Side-chain swaps in an antibody Fv designed against acylphosphatase

The target is acylphosphatase from Rhynchophorus ferrugineus: MGDDEQITPDGDYHEDNSHKLRSARFELYGYIRRRAFKQKIMDKTQSLGIRGYCMVHNRDYVSGLIQGRPQQFDEMLYWFSSFESPEIQFTGFGTCNEHTIDDYTFDTFKVHPYKPTK

The starting Fv, numbered sequentially along each chain, is: VH: EVQLVESGGDLVKPGGSLKLSCAASGFTFDLSFMSWVRQTPDKRLEWVATIFGRKGKPYYPDTVKGRFTISRDNAKNTLYLQMSSLKSEDTAMYYCTRIDIRFAISNLIMDYWGQGTSVTVSS VL: NIMMTQSPSSLAVSAGEKVTMNCKSSQSLFKSKIFKNALAWYQQKPGQSPKLLIYWASNRYSGVPDRFTGSGSGTDFTLTISSVQTEDLAVYYCHQVLSRESQTFGGGTKLEIK

All structures and effects described here come from computational prediction, not measurement, and real binding may differ.

VH Phe33→Leu/Ile101→Phe is predicted to bind far worse than the starting design, which remains the incumbent. Phe33 originally lies against target Tyr78 and Ser81, while Ile101 contacts Leu77 and Tyr78 on the same helix and makes a backbone hydrogen bond to Ser81. The mutant cannot be placed reliably, so lost aromatic packing at 33 and crowding at 101 are only possible explanations.

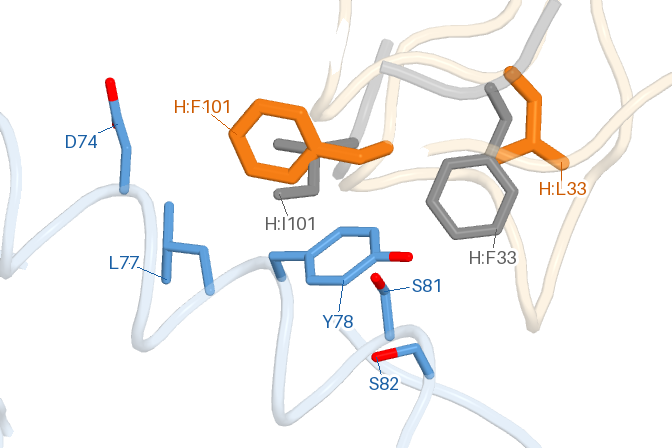
VH Phe33→Leu/Ile101→Phe beside target Leu77, Tyr78 and Ser81, with old side chains gray, new ones orange and target residues blue. Each close-up shows one of several predicted models, with close polar atoms joined by dashes; a bond that most other predictions lack is treated as absent in the text.

With VH Phe33→Leu/Gly53→Arg, predicted binding is greatly reduced. Gly53 only grazes target Tyr78, and a long arginine may not fit there. No dependable complex emerges, and although both mutants so far carry Leu33, neither isolates its effect.

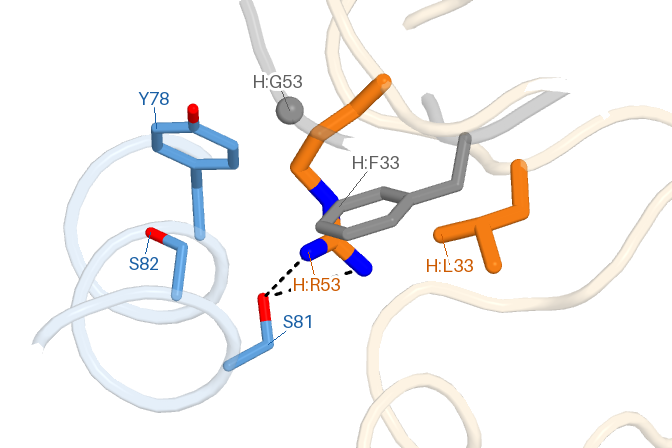
VH Phe33→Leu/Gly53→Arg near target Tyr78, Ser81 and Ser82.

VH Arg54→Gly/Ile105→Tyr sharply reduces predicted binding. In the incumbent, Arg54 forms a salt bridge with target Glu75 and meets Tyr78 through packing and a backbone hydrogen bond. Ile105 rests on target Ser81 and the strand from Phe90 to Phe93. The new contacts are uncertain, but glycine cannot keep the charge pair, and tyrosine may be too bulky against the strand.

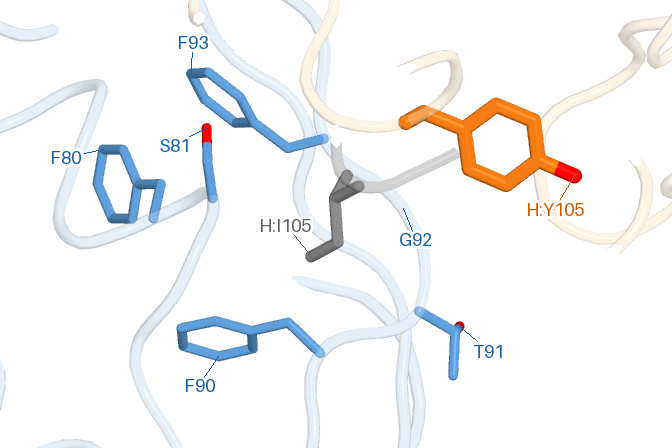
VH Ile105→Tyr against target Ser81 and Phe90 to Phe93.

The mutant VH Asp30→Glu/Arg54→Ser/Ile105→Asp is predicted to bind much worse. Asp30 has only marginal contact with target Tyr78, so the likelier costs are losing the salt bridge to Glu75 and putting a charge where a hydrophobic side chain covered the strand. Without a trustworthy pose, this remains an inference.

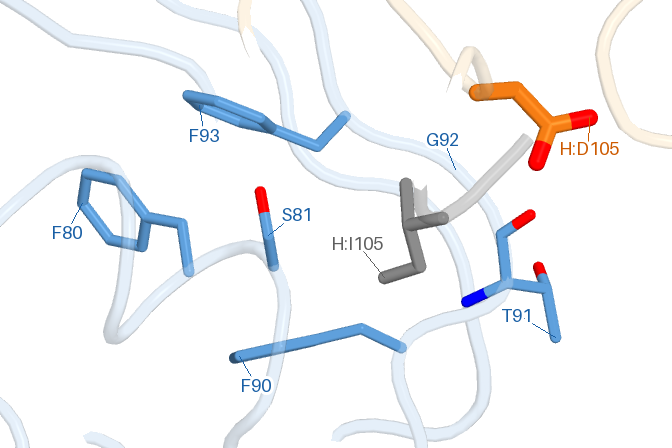
VH Ile105→Asp, laid onto the incumbent's pose, with target Ser81 and Phe90 to Phe93.

VL Lys31→Gln leaves predicted binding essentially unchanged. The lysine brushes target Thr91, whereas glutamine finds no lasting partner. The Fv shifts, bringing VH Ile101 against target Asp74. This lysine appears dispensable, but the swap is not kept.

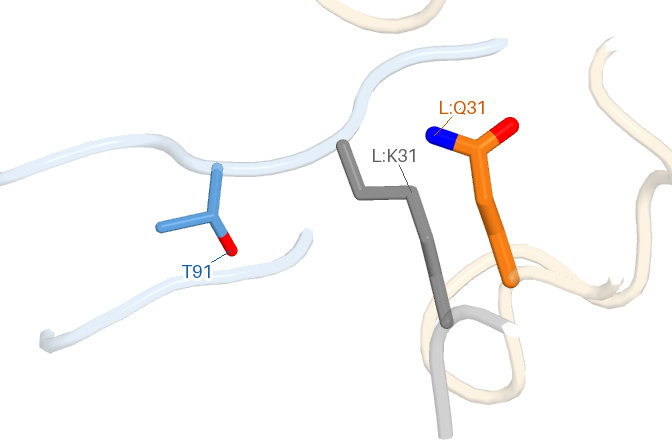
VL Lys31→Gln next to target Thr91.

For VH Ile101→Leu/VL Lys33→Gly, predicted binding is reduced. Glycine removes the charge that pairs with Asp60 in a target loop, and leucine changes the branching of the side chain lying on target Leu77 and Tyr78. Either could matter, and the modelled complex is too uncertain to distinguish them.

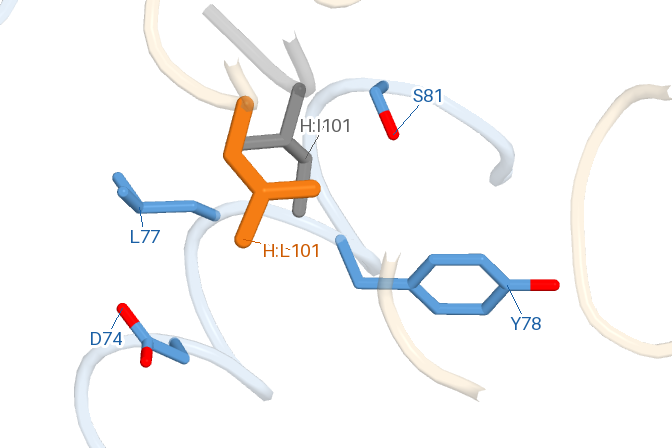
VH Ile101→Leu beside target Asp74, Leu77, Tyr78 and Ser81.

VH Arg54→Lys/Ile101→Pro is predicted to bind far worse. Lysine keeps the charge facing target Glu75 but lacks the flat guanidinium group that may suit Tyr78. Proline constrains the CDR-H3 backbone where it hydrogen-bonds to target Ser81. No reliable pose is available to check either idea.

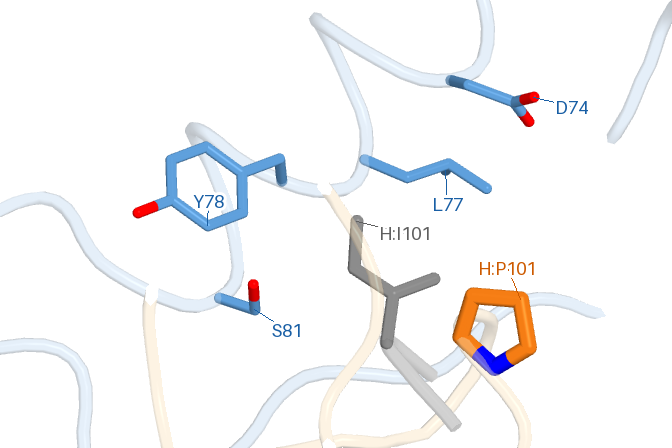
VH Ile101→Pro facing target Leu77, Tyr78 and Ser81.

VH Lys57→Leu/VL Lys31→Arg reduces predicted binding. The two lysines merely skim target Glu84 and Thr91, respectively, and the mutant has no well-defined placement. The contacts do not explain this loss.

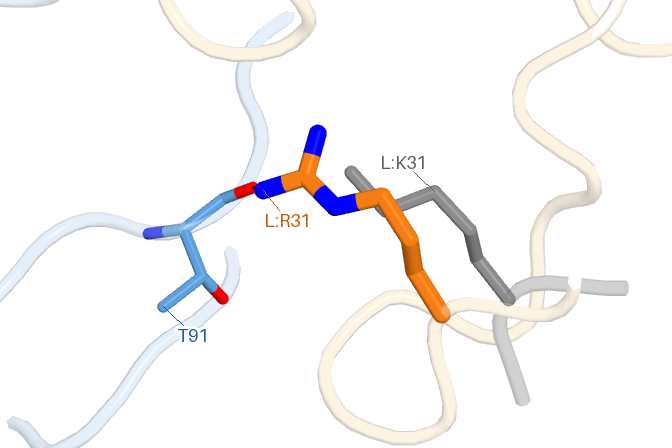
VL Lys31→Arg near target Thr91.

With VH Lys55→Glu/VL Lys31→Arg, predicted binding is about the same, and the starting design stays the incumbent. Arg31 hydrogen-bonds to the backbone of target Thr91, while VH position 55 loses its faint contact with Tyr78. Since Arg31 is tolerated here, VH Leu57 may explain the preceding loss, although compensation by Glu55 cannot be excluded.

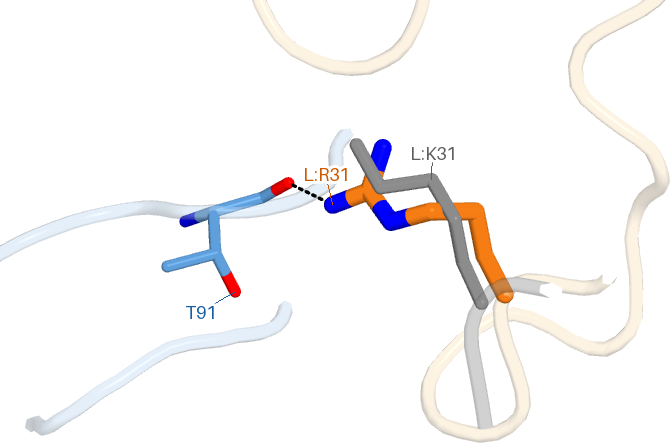
VL Lys31→Arg alongside target Thr91.

VH Leu31→Tyr/Lys55→Arg/Ile101→Val brings a large reduction in predicted binding. Leu31 sits on Asp74, Glu75 and Tyr78 of the target helix, which Ile101 also contacts, whereas Lys55 is peripheral. Enlarging one packing residue while shortening the other may spoil the fit, though the mutant's arrangement is unresolved.

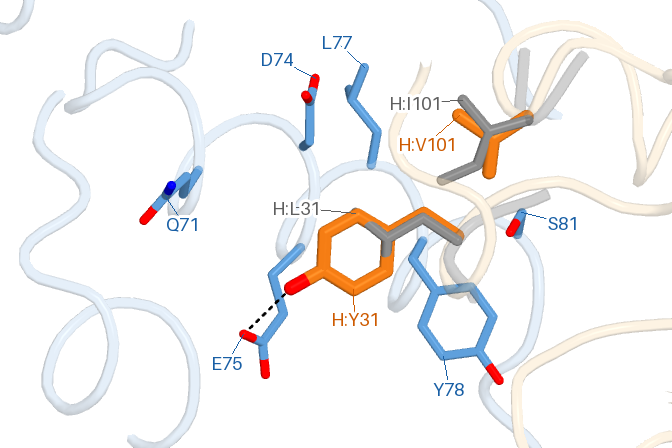
VH Leu31→Tyr/Ile101→Val along target Asp74, Glu75, Leu77 and Tyr78.

The mutant VH Phe33→Gln/Lys55→Arg/Ser106→Asp is predicted to bind worse. It replaces the ring on target Tyr78 and Ser81 with a polar amide, and puts a carboxylate where Ser106 hydrogen-bonds to the backbone of target Phe93. Both are plausible costs, but no credible pose shows what the new residues do.

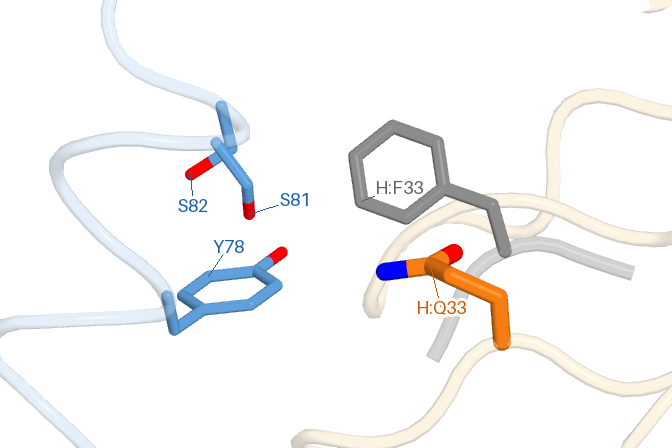
VH Phe33→Gln beside target Tyr78, Ser81 and Ser82.

With VH Ile105→Val/Asn107→Gly/VL Ile34→Gly, predicted binding is improved, and this mutant becomes the incumbent. Val105 still covers target Ser81 and Thr91 to Phe93, though not Phe90. VH position 107 has no persistent contact before or after, and VL Gly34 retains only a trace of the isoleucine's packing against target Tyr29. The Fv repositions, and VH Ile101 gains contact with target Asp74. Smaller side chains may let the loops settle more favorably, but no single swap can be credited.

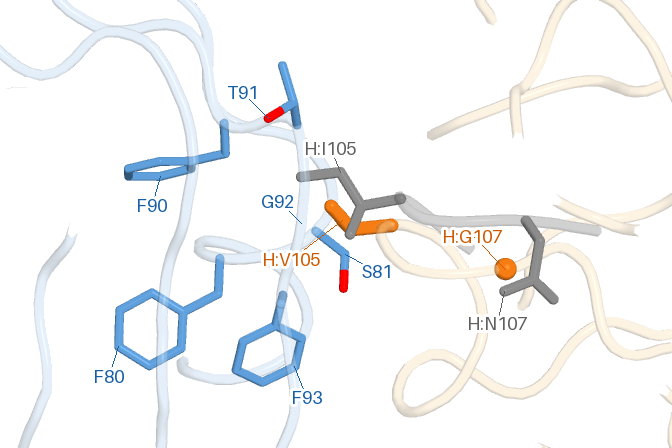
VH Ile105→Val/Asn107→Gly with target Ser81 and Phe90 to Phe93.

On this background, VH Asp30→Phe/VL Gly34→Asp is predicted to bind far worse. The replaced residues lightly touch target Tyr78 and Tyr29, respectively, and the mutant cannot be positioned with confidence. The new aspartate might be repelled by target Glu27, or the phenylalanine might be hard to accommodate beside the helix.

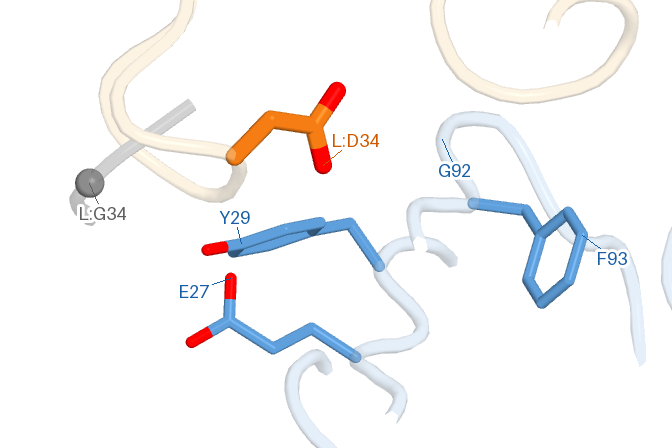
VL Gly34→Asp, laid onto the incumbent's pose, near target Glu27, Tyr29 and Phe93.

VH Ile101→Ala/VL Phe35→Trp is predicted to bind better, and both swaps are carried forward. Trp35 preserves the aromatic packing against target Tyr29 and adds a hydrogen bond to it, which a phenyl ring cannot supply. Ala101 keeps target Leu77 but gives up Asp74, Tyr78 and the backbone bond to Ser81. As the Fv moves, VL Lys33 reaches target Gly30, and VH Arg102 loses a salt bridge to target Asp74. The gain at Tyr29 may outweigh these losses, or alanine may permit a better seating; the swaps are not tested separately.

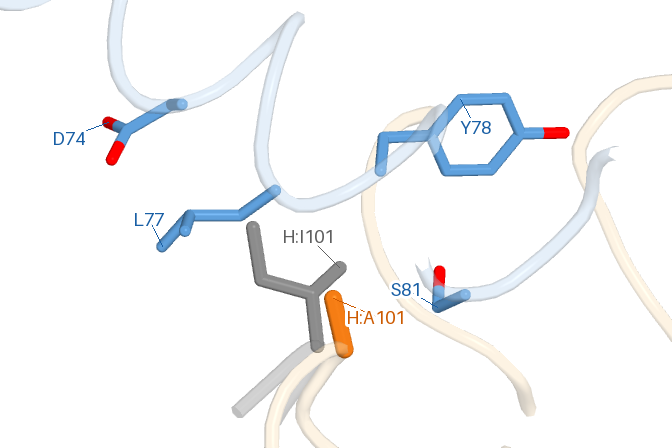
VH Ile101→Ala beside target Asp74, Leu77, Tyr78 and Ser81.

The single swap VH Phe52→Asn improves predicted binding and joins the incumbent. Position 52 itself only trades glancing contact with target Ser81 and Ser82 for a similar touch on Tyr78. Elsewhere, VH Thr28 gains a hydrogen bond to target Gln71, VL Arg100 gains one to the Ser81 backbone, and VL Lys33 settles against Asp60. Meanwhile, VH Phe33 no longer lies against target Tyr78 and Ser81, and VH Ser106 loses its bond to Phe93. The benefit therefore seems indirect, perhaps because removing a bulky ring lets other contacts rearrange.

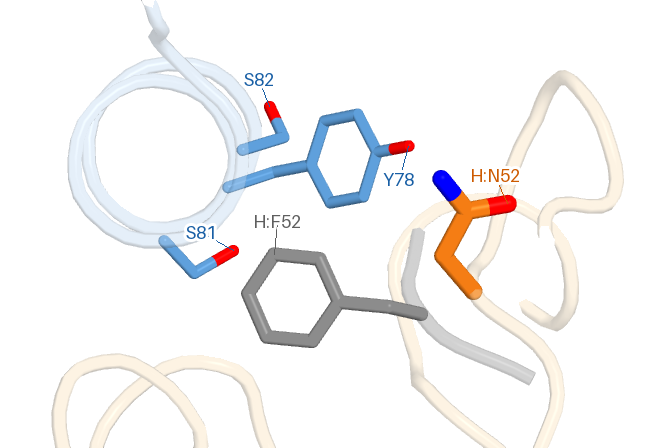
VH Phe52→Asn near target Tyr78, Ser81 and Ser82.

After VL Lys31→Asp, predicted binding is reduced, so the incumbent stands. Both side chains make only slight contact with target Thr91. However, VL Lys33 loses its packing against target Asp60, while VH Lys55 comes to rest on target Ser82. Because glutamine is tolerated at VL 31, the added negative charge is a likelier cause than the missing lysine, possibly by disturbing nearby Lys33.

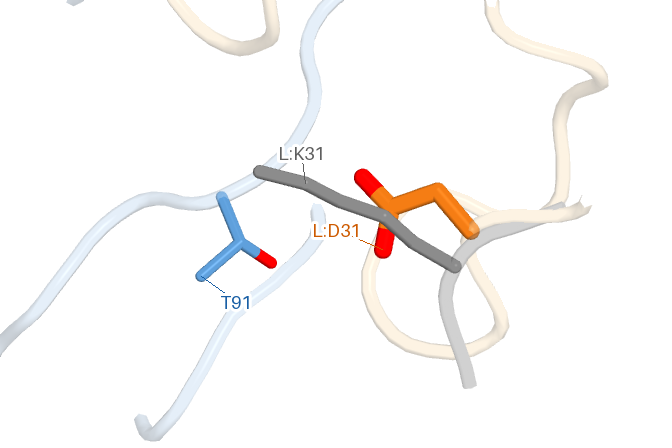
VL Lys31→Asp next to target Thr91.

The best design overall carries VH Phe52→Asn/Ile101→Ala/Ile105→Val/Asn107→Gly and VL Ile34→Gly/Phe35→Trp. Its interface is confidently modelled, and it is predicted to bind far better than the starting Fv. Its sequence is: VH: EVQLVESGGDLVKPGGSLKLSCAASGFTFDLSFMSWVRQTPDKRLEWVATINGRKGKPYYPDTVKGRFTISRDNAKNTLYLQMSSLKSEDTAMYYCTRIDARFAVSGLIMDYWGQGTSVTVSS VL: NIMMTQSPSSLAVSAGEKVTMNCKSSQSLFKSKGWKNALAWYQQKPGQSPKLLIYWASNRYSGVPDRFTGSGSGTDFTLTISSVQTEDLAVYYCHQVLSRESQTFGGGTKLEIK

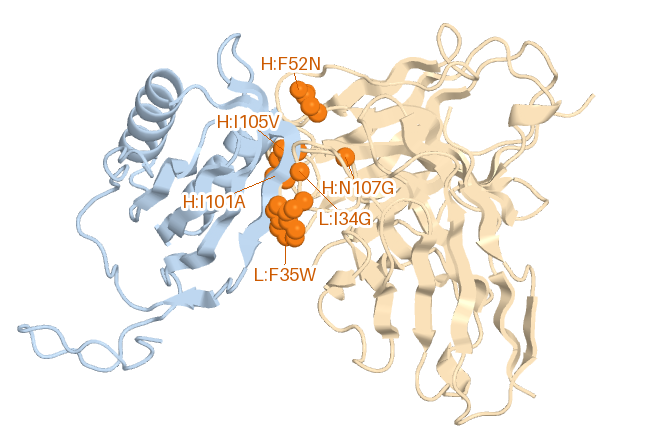
The final complex, with the target pale blue, the Fv pale orange and side chains that differ from the start as orange spheres.

Against the target helix, the predictions favor aliphatic packing supported by polar contacts. VH Leu31 lies on Asp74, Glu75 and Tyr78, VH Ala101 touches Leu77, and VH Arg54 pairs with Glu75 while resting on Tyr78. VH Thr28 and VL Arg100 hydrogen-bond to Gln71 and the Ser81 backbone, respectively. VH Arg102 contacts Leu77 and forms a salt bridge with target Glu98, despite the nearby positive charge of target Arg22. On the target's strands and adjoining loop, the favored residues are a compact hydrophobe at VH 105 over Phe90 to Phe93, an aromatic at VL 35 against Tyr29, and a lysine at VL 33 paired with Asp60.

The predictions also favor asparagine over phenylalanine at VH 52 and disfavor aspartate at VL 31, each on the evidence of a single swap. Less certainly, because the swaps come in combinations, they favor glycine at VH 107 and VL 34 and argue against replacing VH Arg54, placing large aromatics at VH 31, 101 or 105, or introducing aspartate at VH 105 or VL 34.